The binder covers a surface of the target, a NUMOD4 domain-containing protein from Actinomycetes, where strands and loops lie alongside short stretches of helix. Threonine, alanine and leucine side chains gather around a turn between two strands, serines and a proline sit on the helices, and several arginines add positive charge.

Target sequence: MSSFDHVWDRIRRNAGQTFSTATGLPFTYRVPGDFLRIERDGREINRSLSRTNFEKAAVDMPADRPSDIKGRQGSAYTWAILMDKRIRQSGW

Starting sequence of the 89-residue minibinder: NNVKTAEELFLEFAKEVKELAKEFGSKKLIILIEKYVEIAKKEGYKGADEIMDDFLDSADRYINLSEEQYKKIEDVVKKYIKKLQAANQ

A model of the two together, with the target as the first chain:
Amino acid sequence: MSSFDHVWDRIRRNAGQTFSTATGLPFTYRVPGDFLRIERDGREINRSLSRTNFEKAAVDMPADRPSDIKGRQGSAYTWAILMDKRIRQSGW
Amino acid sequence: NNVKTAEELFLEFAKEVKELAKEFGSKKLIILIEKYVEIAKKEGYKGADEIMDDFLDSADRYINLSEEQYKKIEDVVKKYIKKLQAANQ
Repeated sequence: MSSFDHVWDRIRRNAGQTFSTATGLPFTYRVPGDFLRIERDGREINRSLSRTNFEKAAVDMPADRPSDIKGRQGSAYTWAILMDKRIRQSGW
Repeated sequence: NNVKTAEELFLEFAKEVKELAKEFGSKKLIILIEKYVEIAKKEGYKGADEIMDDFLDSADRYINLSEEQYKKIEDVVKKYIKKLQAANQ
């Protein structure tokens, strides 16, 4: 199992938990298959983030802020998830 | 009557950002916040907190902000997201 497989498993296991962007925007997510769907206020927003998006973003971790994630759809959500202690643990 | 609307809060947010942009001497930041005011208006100010967060990310990616300038804009965004959350309880 690759090191990112462990990260993706942690992301999947935390589906439904509350996360917050760096600016305090609360959200949850679901992980249908290899995609992550952001939810706010009990509804899915039009933002689907692939497993590959997170894998490529992880190369830039740790990042001080979302814009440090290079070559990706700039995503406060991607950064918030990868930098959350439940996801990053001691990996970055 | 004692709770500001999302429109009122977004326009106050935009005013504070414009004041910072003038302080920084950044015409690019003025143009960007005016673009985001139009986006918010088209959305009927729904998701104003998301639009504010998207603005911060765009500013950071496309405008060469110093660390001090970024922090000042971020603090304004945090303040107004908090106000929007309070208005929605």

All structures and binding outcomes described here are computed predictions, not measurements.

The starting binder engages through its third and fourth helices. On helix 3, Asp49 and Glu50 form salt bridges with target Arg40, Asp53 hydrogen-bonds to target Thr23, and Asp60 pairs with target Arg65. Helix 4 meets target Arg65 through Glu67 and Tyr70, and target Thr23 through Val77, Lys78 and Ile81. Each variant is compared with the parent sequence, meaning the best design at that point.

## Glu74Phe

With Glu74Phe, on binder helix 4, predicted affinity rises. The glutamate only grazes target Ala22, whereas the phenylalanine rests against both Ala22 and Thr23, and binder Lys78 gives up its packing on that threonine. An aromatic ring probably covers the methyl groups of this turn better than a carboxylate can. The variant becomes the parent sequence.

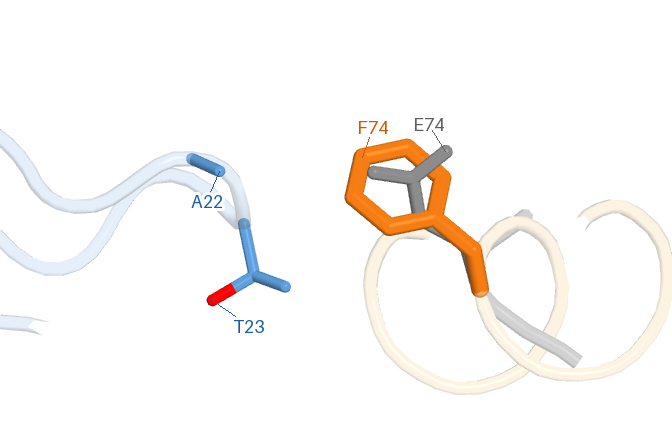
Glu74Phe beside target Ala22 and Thr23, with the old side chain gray, the new one orange and target residues blue. In every panel, a dashed line is a polar contact in that particular model; the text goes by what most predictions agree on, which may be fewer bonds.

## Ala86Glu

Ala86Glu leaves predicted affinity about the same. Near the end of helix 4, neither side chain keeps a steady contact with the target, so the added charge has no evident partner. Alanine stays.

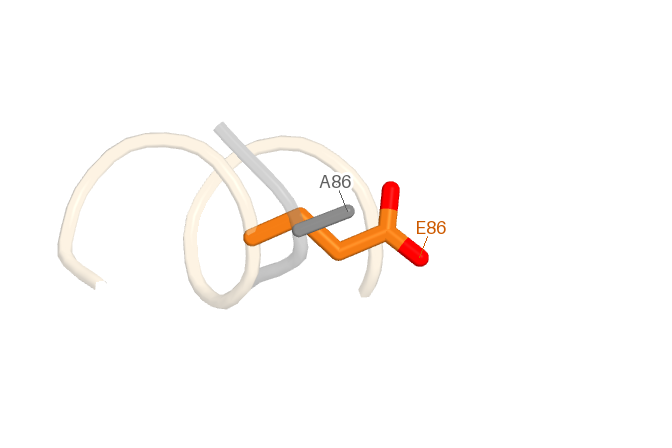
Ala86Glu, with no target residue close enough to be drawn.

## Arg61Lys

Arg61Lys, on helix 3, is predicted to be damaging. The arginine hydrogen-bonds to the target backbone at Pro66, Ile69 and Gly71 while lying against Ser67. Lysine keeps only the Ser67 contact, probably because a single amino group cannot span several carbonyls as a guanidinium can. A new hydrogen bond from binder Asp57 to target Ser75 does not compensate.

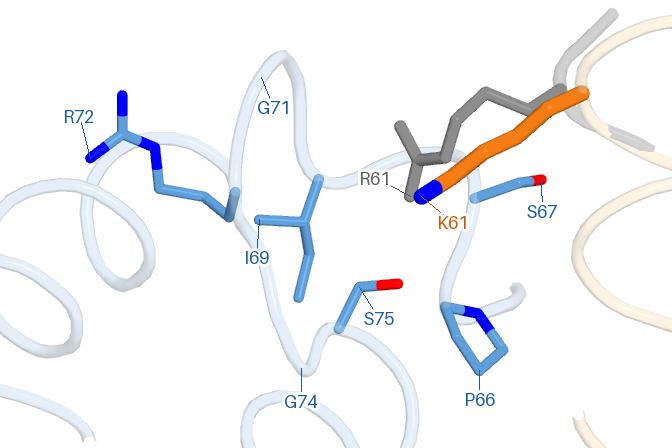
Arg61Lys among target residues including Pro66, Ser67, Ile69 and Gly71.

## Ile81Val

The Ile81Val substitution is predicted to be tolerated, with no clear change. Valine is one carbon smaller but still reaches target Leu25 from helix 4, which may explain the even result. The parent sequence keeps isoleucine.

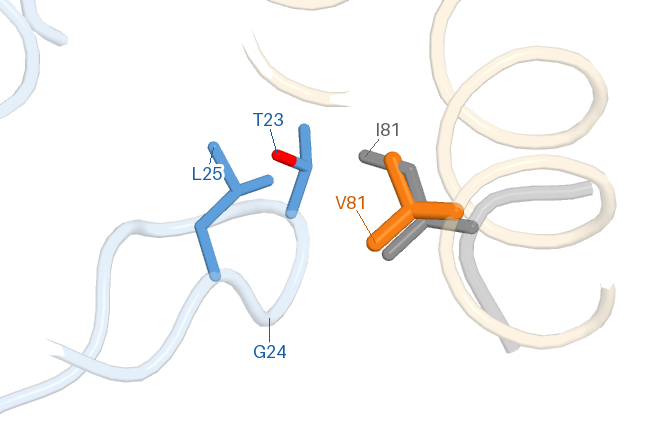
Ile81Val beside target Thr23, Gly24 and Leu25.

## Asp60His

Predicted affinity falls with Asp60His. This helix 3 aspartate forms a salt bridge with target Arg65 and a hydrogen bond with target Ser67. Histidine merely leans on the serine, and binder Arg61 loses its bond to the backbone of target Pro66. A bulkier, mostly neutral ring seems a poor replacement for a carboxylate with both partners in reach.

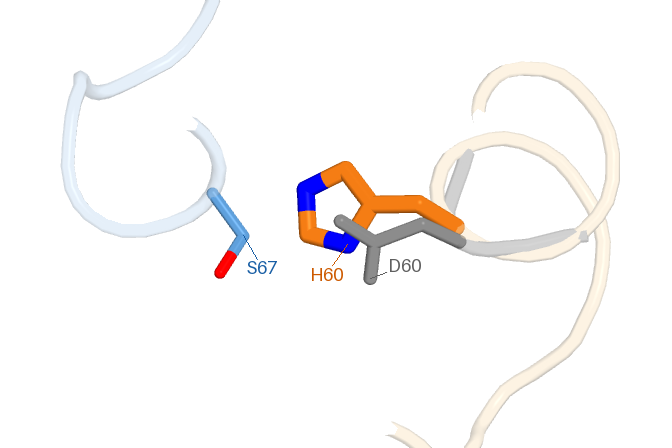
Asp60His near target Ser67, with the old binder laid onto the new pose.

## Glu67Asp

Glu67Asp comes out level in the prediction and is not carried forward. The shorter acid preserves the salt bridge from helix 4 to target Arg65, suggesting that this pairing allows some latitude in side-chain length.

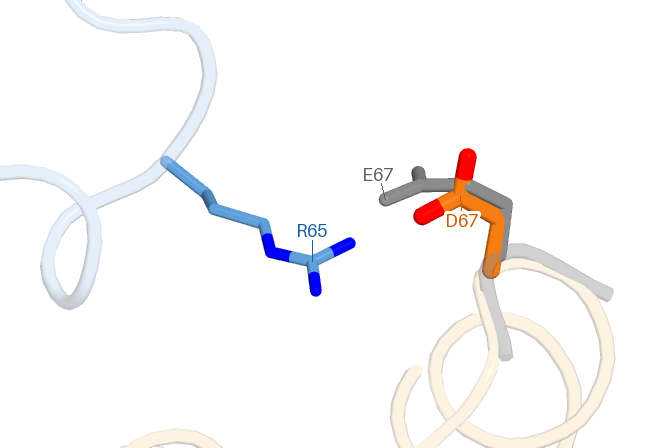
Glu67Asp next to target Arg65.

## Asp57Met

Asp57Met, on helix 3, makes little difference to predicted affinity. The aspartate skims target Pro66, Ser67 and Gly74, while methionine settles against Pro66, Ser67, Ser75 and Ala76. Binder Arg61, however, loses its hydrogen bond to the backbone of target Pro66. The gain and loss may cancel, and the parent sequence is unchanged.

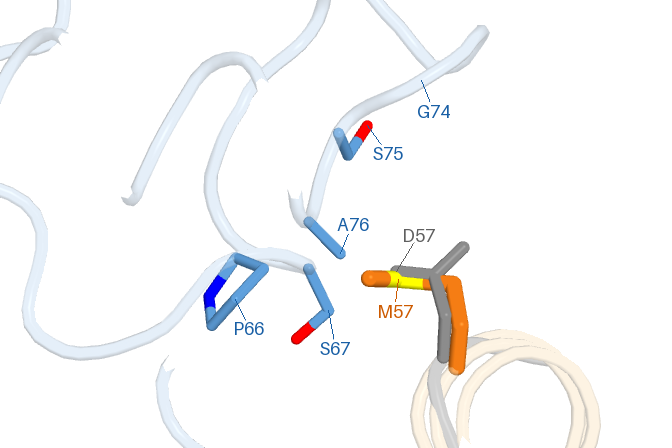
Asp57Met facing target Pro66, Ser67, Gly74, Ser75 and Ala76.

## Phe74Asn

The Phe74Asn variant comes out behind in the prediction. Phenylalanine covers target Ala22 and Thr23, but with asparagine the binder cannot be placed reliably, so no new contacts can be described. Together with the earlier glutamate, this suggests that the position needs nonpolar surface.

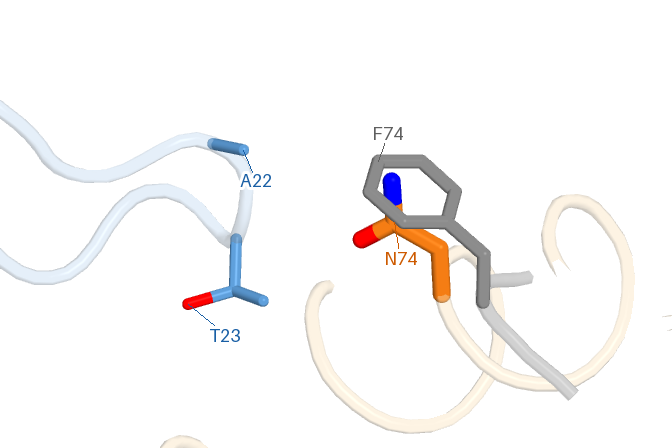
Phe74Asn with target Ala22 and Thr23.

## Glu50Lys

Glu50Lys reverses a charge on helix 3, and predicted affinity falls. In the parent sequence, the glutamate pairs with target Arg40 and Arg47 and hydrogen-bonds to target Tyr77. Lysine instead pairs with target Asp41, holding Arg40 only through a backbone hydrogen bond. The binder shifts, losing the contacts of its Asp53, Arg61 and Glu67 that respectively pack against target Thr23, bond to Pro66 and pair with Arg65. Repulsion from the target arginines plausibly drives this wider disturbance.

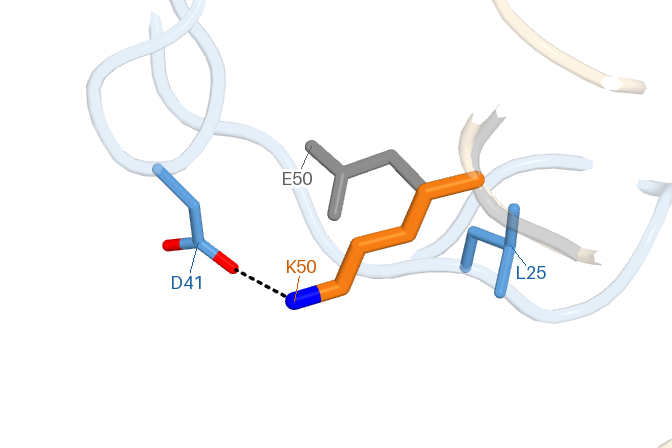
Glu50Lys near target Leu25 and Asp41, with the old binder laid onto the new pose.

## Asp49Met/Tyr70Phe

The double substitution Asp49Met/Tyr70Phe is predicted to be damaging. Methionine on helix 3 still touches target Leu25 but cannot keep the salt bridge to target Arg40. Phenylalanine on helix 4 lies against target Arg65, as tyrosine does.

Elsewhere, binder Glu50 loses its hydrogen bond to target Tyr77, and binder Asp53 trades packing on target Thr23 for a bond to Thr21. Binder Asp57 gains a bond to target Ser75, and binder Arg61 meets target Arg72. This variant alone cannot show which substitution is costly.

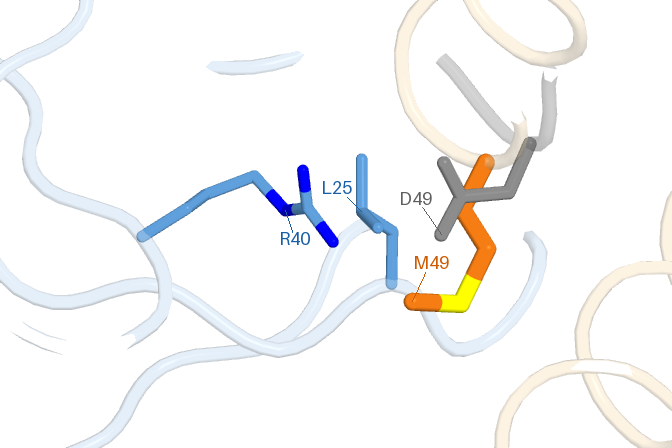
Asp49Met in the double variant, beside target Leu25 and Arg40.

## Asp49Met

On its own, Asp49Met is predicted to be tolerated, without a gain, and is not kept. Contact with target Leu25 again survives while the bridge to target Arg40 goes, and binder Asp53 makes the same trade. That salt bridge thus appears dispensable. The preceding loss points to Tyr70Phe, alone or in combination, although the contacts of residue 70 do not explain why.

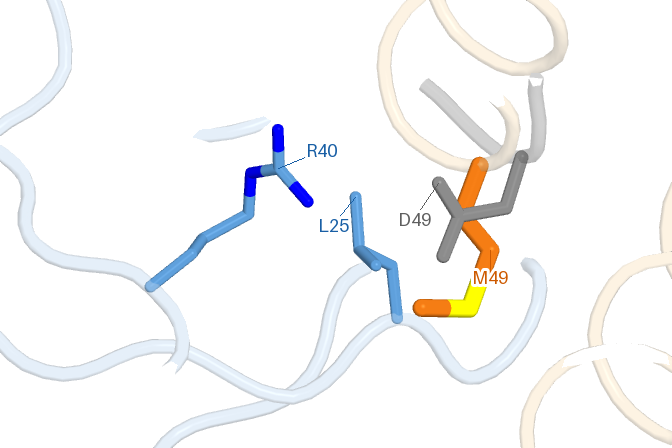
Asp49Met alone, beside target Leu25 and Arg40.

## Leu11Glu/Ala86Glu

Predicted affinity holds steady with Leu11Glu/Ala86Glu. These positions, on helices 1 and 4, make no lasting contact with the target before or after the change. Neither glutamate is retained.

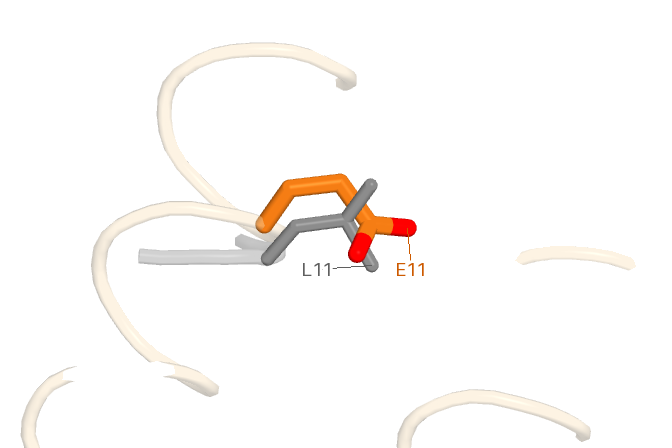
Leu11Glu, with no target residue near enough to be drawn.

## Gly47Leu/Asp57Ile

Gly47Leu/Asp57Ile comes out far ahead in the prediction and becomes the parent sequence. In a binder loop where glycine makes no steady contact, leucine reaches target Ile45. On helix 3, isoleucine replaces the glancing contacts of aspartate with packing against target Pro66, Ser67, Ser75 and Ala76.

Binder Glu50 and Gln85 also gain packing, on target Tyr77 and Pro26 respectively. Binder Asp53 exchanges packing on target Thr23 for a bond to Thr21, and binder Arg61 releases the backbone of target Pro66. Burial of more nonpolar surface is a likely source of the gain, but neither substitution can take sole credit. Methionine at 57 reaches the same target residues without benefit, so Leu47, the branched shape of Ile57, or both may matter.

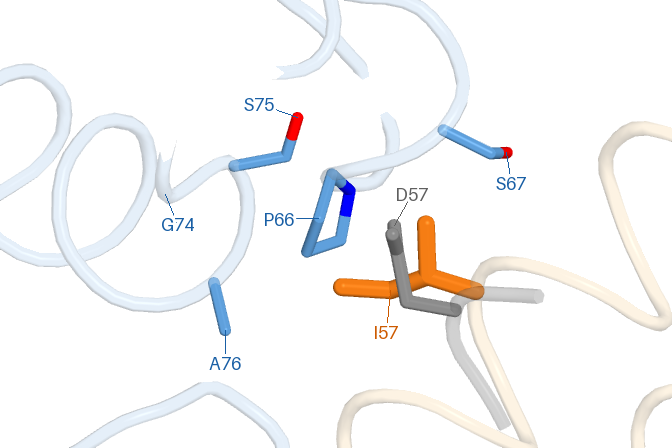
Asp57Ile facing target Pro66, Ser67, Gly74, Ser75 and Ala76.

## Lys78His

With Lys78His, on helix 4, predicted affinity falls. Lysine hardly reaches target Thr23, whereas histidine hydrogen-bonds to its backbone, and binder Asp53 regains packing on the same threonine. These added contacts do not account for the loss.

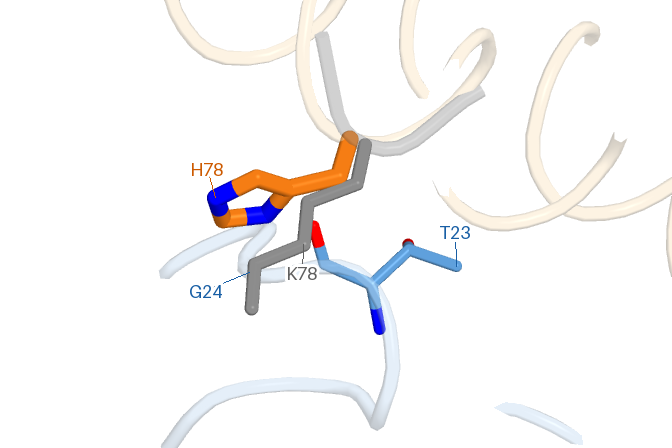
Lys78His beside target Thr23 and Gly24.

## Ile81Val in a new background

Ile81Val, now made alongside Leu47 and Ile57, is predicted to be advantageous and joins the parent sequence. Isoleucine contacts target Leu25, but valine fits against Thr23, Gly24 and Leu25 together, although binder Gln85 loses its bond to the backbone of target Gly24. The smaller side chain may let helix 4 sit more snugly on the turn. Since the same substitution is neutral earlier, its value appears to depend on the surrounding interface.

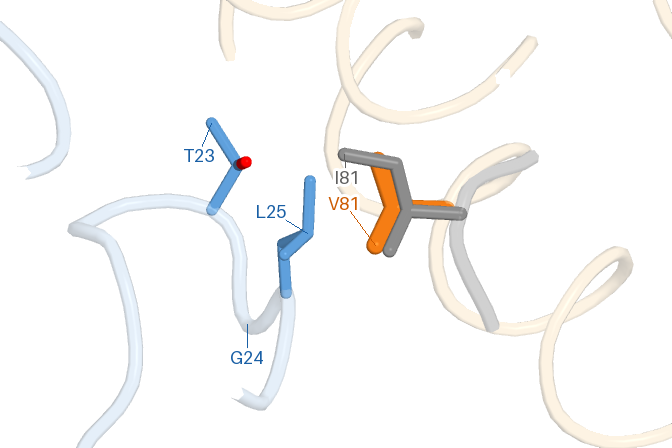
Ile81Val with target Thr23, Gly24 and Leu25.

## Phe74Trp

Predicted affinity falls steeply with Phe74Trp. Despite its larger ring system, tryptophan only brushes target Ala22 and Thr23, where phenylalanine packs against both. The indole probably cannot adopt the same fit, implying that shape matters here as well as nonpolar character.

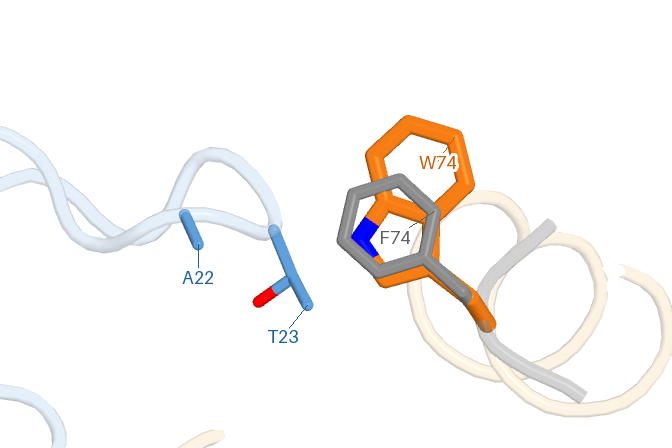
Phe74Trp beside target Ala22 and Thr23.

## Lys78Met

Lys78Met comes out behind in the prediction. Methionine presses on target Thr23, which lysine only skirts, and binder Gln85 recovers its bond to the backbone of target Gly24, but binder Val81 loses contact with Thr23. Both replacements at 78 approach this threonine more closely and remove a positive charge, so crowding or the lost charge could be responsible.

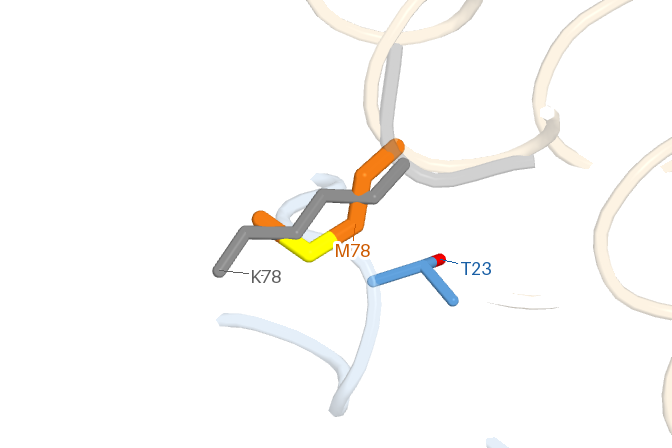
Lys78Met next to target Thr23.

## The resulting design

The best design carries Gly47Leu/Asp57Ile/Glu74Phe/Ile81Val. It comes out far ahead of the starting binder in the prediction, and its interface is modelled with confidence.

Final sequence: NNVKTAEELFLEFAKEVKELAKEFGSKKLIILIEKYVEIAKKEGYKLADEIMDDFLISADRYINLSEEQYKKIFDVVKKYVKKLQAANQ

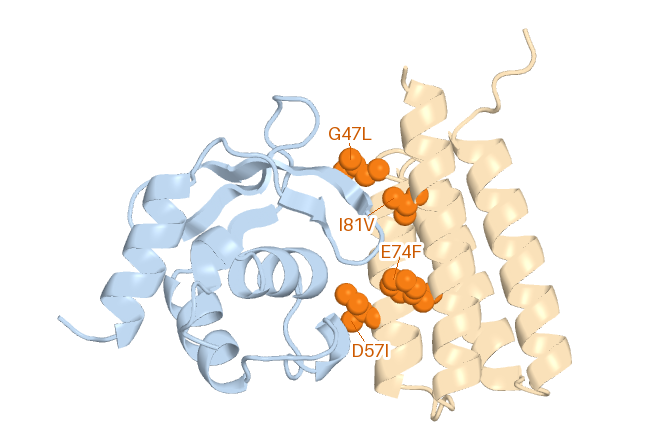
The final complex, with the target pale blue, the binder pale orange and side chains that differ from the start as orange spheres.

## What this target asks of a binder

The predictions favor closely fitted nonpolar side chains set among polar anchors. Over the target turn from Ala22 to Leu25, they favor phenylalanine at binder position 74 and, once Leu47 and Ile57 are present, valine at 81. That pair, supported only jointly, covers target Ile45 and the patch formed by Pro66, Ser67, Ser75 and Ala76.

The favored anchors are an acid at binder position 50 facing target Arg47 and Tyr77, aspartate at 60 facing target Arg65 and Ser67, and arginine at 61 bonding to the target backbone around Ile69. Either acid serves at 67, and 49 accepts methionine, while tyrosine at 70 and lysine at 78 are best retained.

The predictions argue against a positive charge at binder position 50, histidine at 60, lysine at 61, and a polar or oversized side chain at 74. Acids added away from the interface bring no predicted gain, and extra contact with target Thr23 from position 78 accompanies lower predicted affinity.